# Substitutions in a minibinder against a cupin barrel protein

The target is a Cupin 2 conserved barrel domain protein from the Patescibacteria group, or possibly one domain of it: MHEPAPEELWRRKLVDEGFDNVYIWRDAPHAEYHDHSHPFTSAHIILDGEMRVVSEKEGRILRPGDRMDVIAGTIHSVAMGDEGCRYIVAEKH

The starting design is a 74-residue helical minibinder: SMREEIEKNLSGVKTPEEFYKALIESKKIFSNKTEPNQESAAPFMALVFSVVKELGLGQFIDEALRFYKENFFH

A model of the two together, with the target as the first chain:
Amino acid sequence: MHEPAPEELWRRKLVDEGFDNVYIWRDAPHAEYHDHSHPFTSAHIILDGEMRVVSEKEGRILRPGDRMDVIAGTIHSVAMGDEGCRYIVAEKH
Amino acid sequence: SMREEIEKNLSGVKTPEEFYKALIESKKIFSNKTEPNQESAAPFMALVFSVVKELGLGQFIDEALRFYKENFFH
Repeated sequence: MHEPAPEELWRRKLVDEGFDNVYIWRDAPHAEYHDHSHPFTSAHIILDGEMRVVSEKEGRILRPGDRMDVIAGTIHSVAMGDEGCRYIVAEKH
Repeated sequence: SMREEIEKNLSGVKTPEEFYKALIESKKIFSNKTEPNQESAAPFMALVFSVVKELGLGQFIDEALRFYKENFFH
């Protein structure tokens, strides 16, 4: 291998930004996370599929390459697209 | 094994803050082994609850439930 995978490049970048847990998560088609929040700030980078996020009264559809950060305490909801969603999760604890 | 890692991290925990941090450390190990999802997160939490009972940490059961809700919903 002569170049790191894009996921490895993201992991290095996210660790440099101060995230202390970086992993890939996969959700099934149409999976939903109803309104909730976390005690930690997180970042999400879409690798495959689509994710719809509603946060702070704004809705976004995230596609491969898109990034969205959720600040600790922010209430949000998530719904995955027809093919599910595979994404990087980074957490700042 | 994942059970052994959870046991190591929870050994000697005395406060809710120490307990929650130990679960965060255990989650880091779990989440970096494969691409986790809801189907793999459930058995991880079952191991956590099993170890909590084995180590006599029953006073932290509500904290473990809170950890589950806060850490596996994205």

The site spans target strand residues D20 to D27, a loop from H34 to F40, and neighbours including Y33, H76, Y87, V89, E91 and H93. It offers aromatic rings, charged side chains and backbone groups able to hydrogen-bond. All structures and binding outcomes here are computed predictions, not measurements. Each candidate is made from, and compared with, the working design, meaning the best one so far. Substitutions are always in the binder.

1. Together, E35->Y, F73->T and H74->V likely make a far looser binder than the starting design. Originally, binder E35 forms a salt bridge with target R86, F73 rests on target Y33, and H74 lies against target Y23, W25, Y33, Y87 and V89. The candidate cannot be placed on the target with confidence, so there are no new contacts to read and no way to apportion blame. The starting design stays.

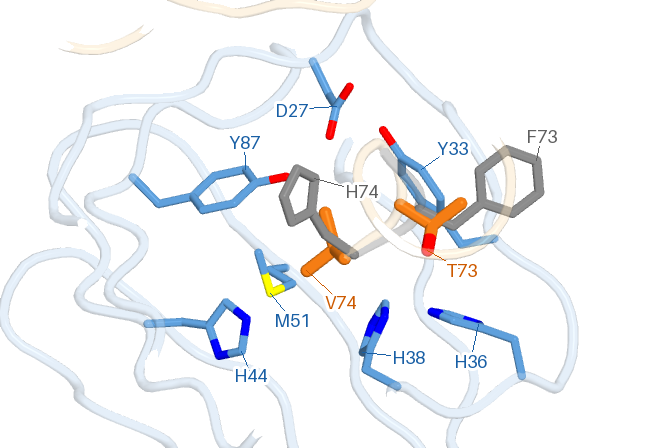
H74->V and F73->T, with old side chains in gray, new ones in orange and target residues, including Y33, H36, H38 and Y87, in blue. Here and below, any dashes link polar atoms that lie close in one sampled model; the text counts only contacts that most of the models share.

2. The K28->R, E70->L, F72->D variant looks like a worse binder in the prediction. R28 trades the salt bridge with target D20 for a hydrogen bond to its backbone. L70 keeps a backbone hydrogen bond to target H38 but leaves P39, and D72 gives up the packing of F72 on target W25. An acid is a poor replacement for a ring against tryptophan, though any of the three could be responsible. None is kept.

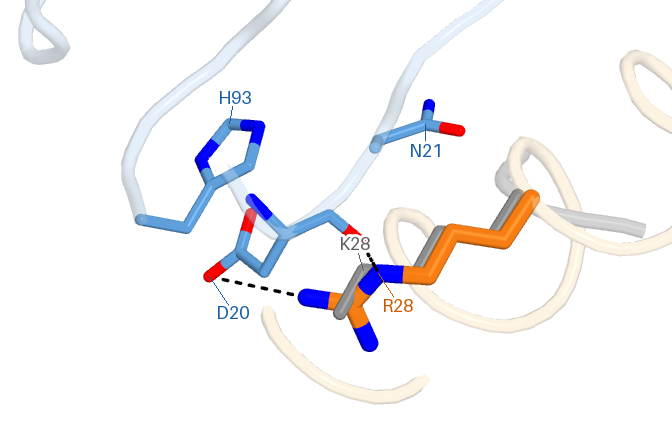
K28->R beside target D20, N21 and H93.

3. The binder is altered by S31->T, and its predicted grip tightens. Like serine, this helix 2 threonine hydrogen-bonds to target N21 and packs against target Y23. The contacts do not explain the gain, and two nearby ones even drop out. Perhaps the added methyl group fills space or steadies the hydroxyl. T31 joins the working design.

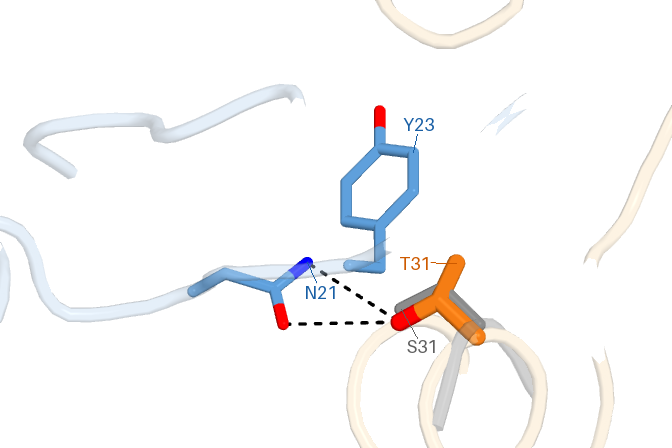
S31->T beside target N21 and Y23.

4. E35->I appears, in the model, to impair binding severely. In the working design, this loop glutamate forms salt bridges with target R26 and R86 and touches target I24. Isoleucine retains only the I24 contact. As this is the sole substitution, losing the negative charge between two arginines is the probable cause. E35 stays.

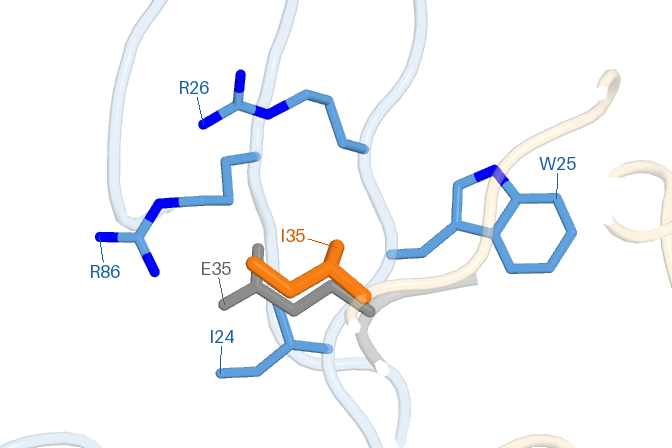
E35->I among target I24, W25, R26 and R86.

5. Following K27->L, the complex is predicted to be less stable. K27, on helix 2, packs against and hydrogen-bonds to target Y23, and forms a salt bridge with target E91. Leucine holds no lasting contact, and the binder docks differently. The long, charged lysine seems to help position the helix, and it is retained.

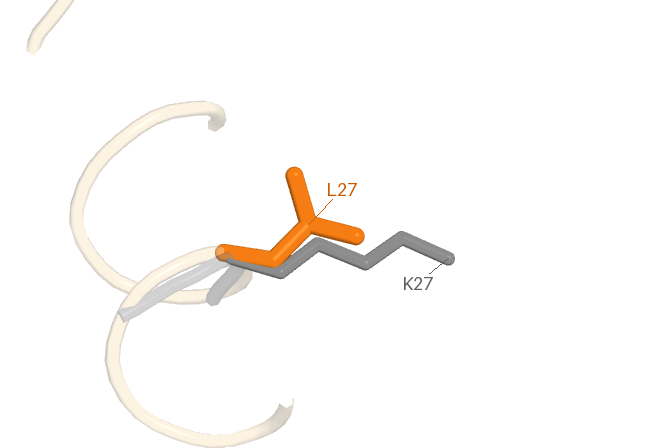
K27->L, with the old binder laid onto the new pose and no target residue near enough to draw.

6. The N32->Q, E70->Q, N71->S variant is predicted to bind more strongly. Binder N32 only grazes the target, whereas the longer Q32 hydrogen-bonds to target N21 and the backbone of V22. Q70 preserves the contacts with target H38 and P39, and S71 remains peripheral. Elsewhere, binder P36 regains target Y23, and binder H74 switches from packing on that ring to a hydrogen bond with Y23. The reach of Q32 is an attractive explanation, but it is not tested alone. All three are carried forward.

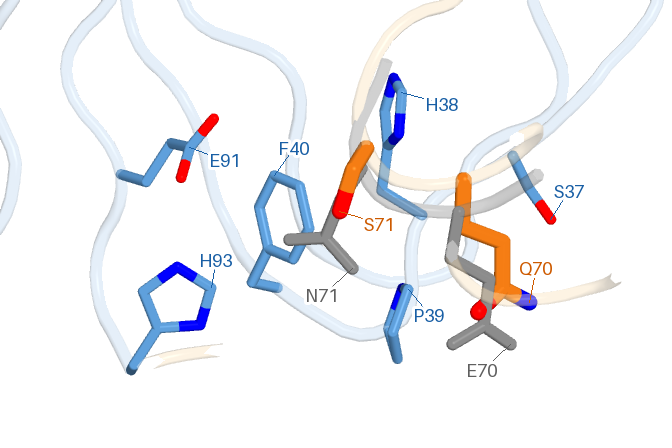
E70->Q and N71->S near target H38, P39, F40 and E91.

7. I24->L, K28->N and F72->M likely leave the binder neither tighter nor looser. L24 takes over the contact with target H93. N28 loses the salt bridge to target D20, and M72 merely brushes target W25. Meanwhile binder Q38 shifts from W25 to new contacts with target D27, E32 and Y33, which may compensate. The K28 salt bridge and F72 ring therefore seem dispensable in this combination. The working design is unchanged.

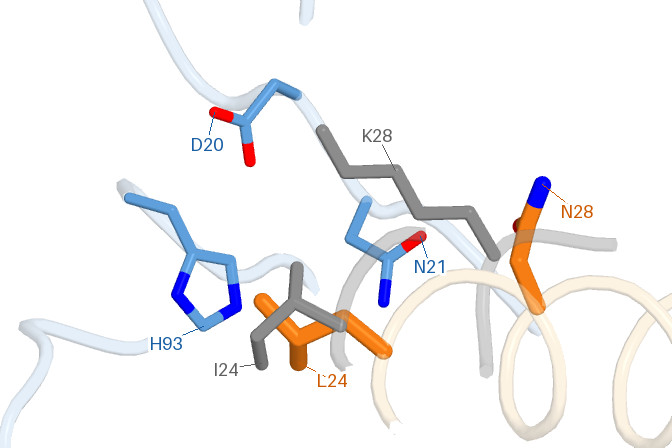
K28->N and I24->L near target D20, N21 and H93.

8. The P36->F variant is modelled as a far worse binder. This loop proline rests on target Y23 and W25 and makes a backbone hydrogen bond with target R26. Phenylalanine keeps all of that and adds a backbone bond to target I24, so the contacts do not account for the loss. Proline restricts its own backbone and may hold the loop ready for binding, which a larger, more flexible residue would not. P36 remains.

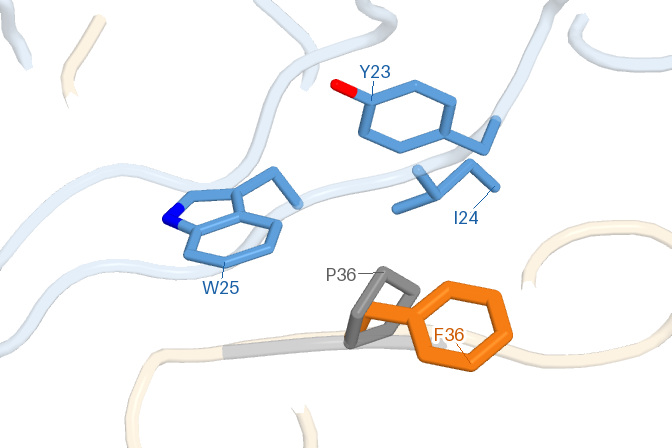
P36->F against target Y23, I24 and W25.

9. With P36->M and N37->F, the modelled grip loosens. M36 makes the same contacts that F36 does, and F37 packs on target R26, which N37 hardly reaches. Binder Q38 loses its hydrogen bond to target Y33. The result fits a preference for proline at 36, although F37 may also contribute. Both are discarded.

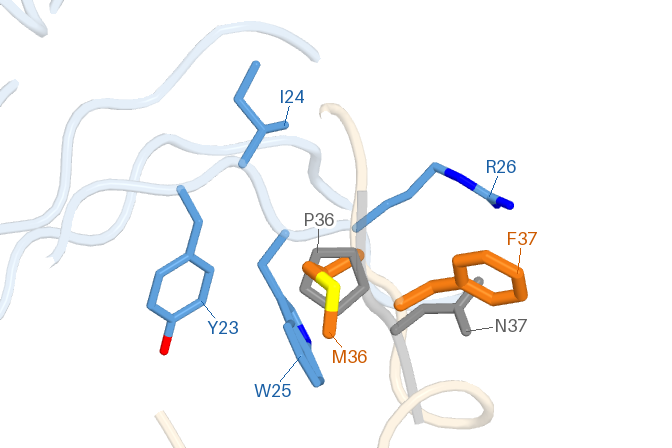
P36->M and N37->F along target Y23, I24, W25 and R26.

10. T31->S with H74->Q is expected to impair binding. S31 still touches target Y23 but lacks the hydrogen bond to N21. At the C terminus, Q74 keeps target W25, Y33 and Y87 and the backbone bond to H76, yet loses Y23 and V89. Binder F73 also loses its backbone bond to target H36. Glutamine may fill this aromatic pocket less well than histidine, but undoing the favorable threonine could itself explain the decline. Neither is adopted.

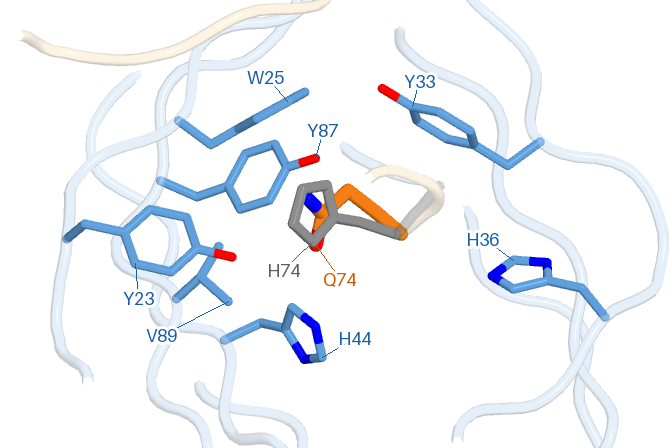
H74->Q among target Y23, W25, Y33, Y87 and V89.

11. After N37->V and S71->D, the computed complex is less stable. Both positions gain packing, V37 on target R26 and D71 on target F40. However, binder P36 comes off target Y23 and Q70 comes off target P39. The new contacts may displace more useful ones, and a charge against a phenyl ring may be costly. The working design stands.

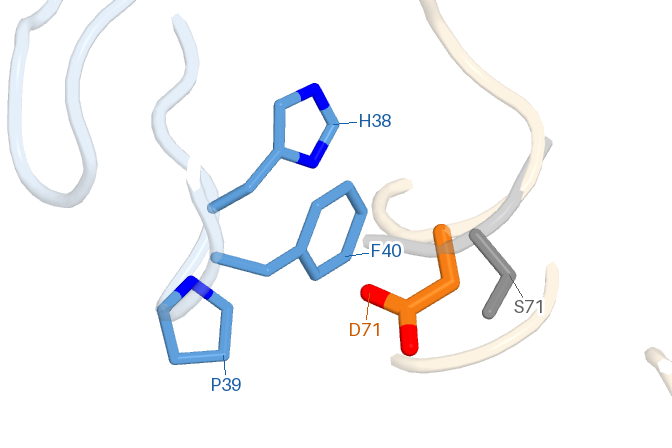
S71->D near target H38, P39 and F40.

12. The P43->A, F73->W variant probably binds more strongly, by prediction. Position 43, in helix 3, has no lasting target contact in either form, though alanine generally suits a helix better than proline. W73 keeps the packing on target Y33 and H36 and the backbone bonds to H36 and H38, while its larger ring also reaches H34. Binder K27 and H74 lose their hydrogen bonds to target Y23, with H74 packing there instead. Either substitution could supply the gain, and both enter the working design.

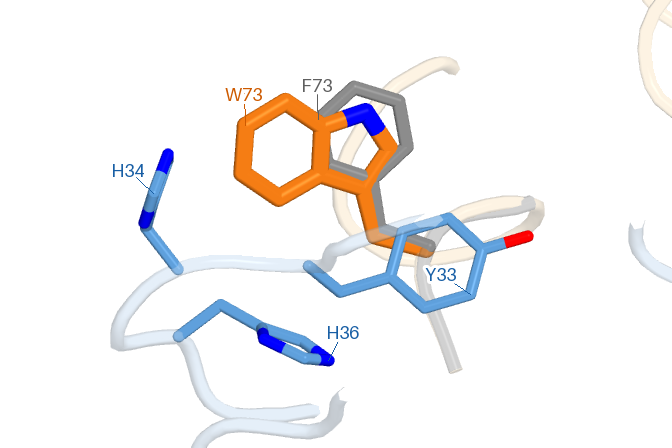
F73->W beside target Y33, H34 and H36.

13. H74->D likely makes a far looser binder. Histidine contacts target Y23, W25, Y33, Y87 and V89, and its backbone bonds to target H76. Aspartate sustains none of this, and the binder adopts another pose. A short, charged side chain is presumably hard to bury among these rings. This lone substitution is the clearest evidence that H74 anchors the interface, and H74 stays.

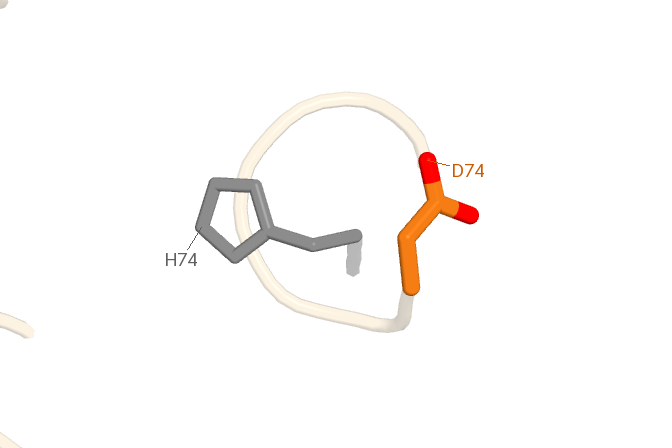
H74->D, with the old binder laid onto the new pose and no target residue within drawing range.

14. The E63->D, L65->K variant looks like neither a better nor a worse binder in the model. These helix 4 positions have no persistent target contact before or after, which is consistent with their tolerance. Binder K28 regains packing on target D20 without evident benefit. The pair is not carried forward.

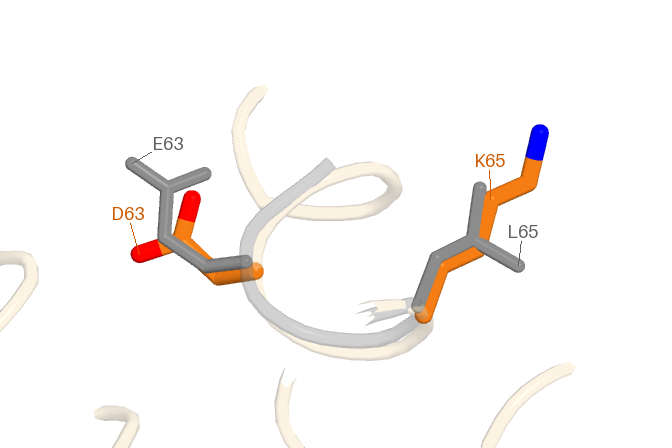
E63->D and L65->K, with no target residue close enough to show.

15. The binder is altered by K21->E, R66->L and W73->F, and its predicted grip stays about as it was. Positions 21 and 66 do not engage the target in either form. F73 loses target H34 but keeps the other contacts of W73. Unless the other substitutions mask a loss, the H34 contact is worth little, which cautions against crediting tryptophan for candidate 12. The working design keeps W73.

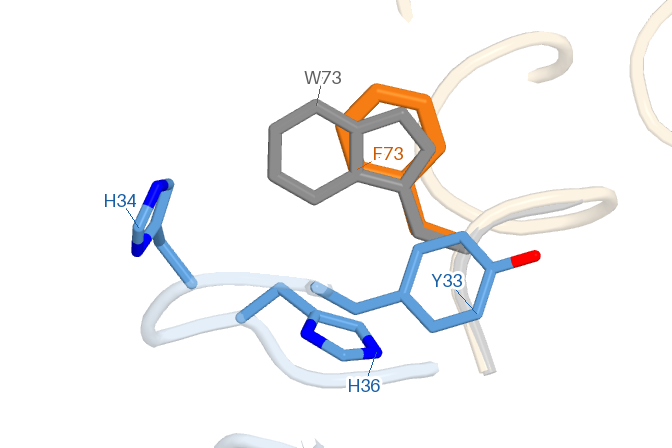
W73->F beside target Y33, H34 and H36.

16. W73->L appears to weaken the computed binding. Leucine still packs on target Y33 and H36 and keeps the backbone bond to H38, but it loses the H34 contact and the backbone bond to H36. Since phenylalanine also misses H34 and is tolerated, the likelier explanation is that a flat ring seats this part of the backbone better. L73 is dropped.

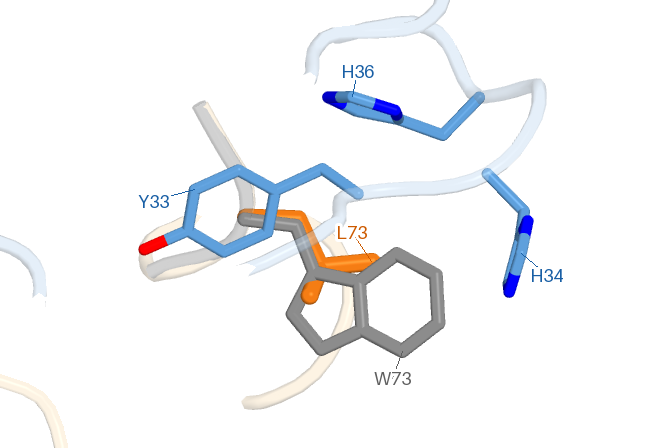
W73->L beside target Y33, H34 and H36.

The best design overall is candidate 12, carrying S31->T, N32->Q, P43->A, E70->Q, N71->S and F73->W. It is predicted to bind far better than the starting design, with a confidently modelled interface: SMREEIEKNLSGVKTPEEFYKALIESKKIFTQKTEPNQESAAAFMALVFSVVKELGLGQFIDEALRFYKQSFWH

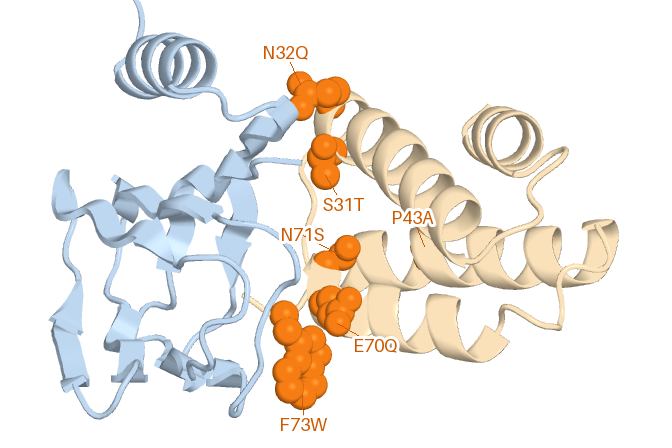
The whole final complex, with the target in pale blue, the binder in pale orange and side chains that differ from the start as orange spheres.

The predictions favor a binder whose C terminus fits the target's aromatic pocket. That means histidine at binder position 74, among target Y23, W25, Y33, Y87 and V89, and tryptophan or phenylalanine at 73, with its backbone bonded to target H36 and H38. On helix 2, they favor lysine at 27 for target E91 and threonine at 31 for target N21 and Y23. Glutamine at 32 adds hydrogen bonds, though its individual value is untested. In the following loop, they favor proline at 36 against target Y23 and W25. They also favor glutamate at 35 near target R26 and R86, even though it is not among the final model's main contacts.

The changes to avoid are aspartate at 74, leucine at 73, hydrophobic replacements for K27 or E35, and larger residues in place of P36. Binder positions 21, 63, 65 and 66 seem tolerant, as do 24, 28 and 72 in one combination, but those changes bring no predicted gain.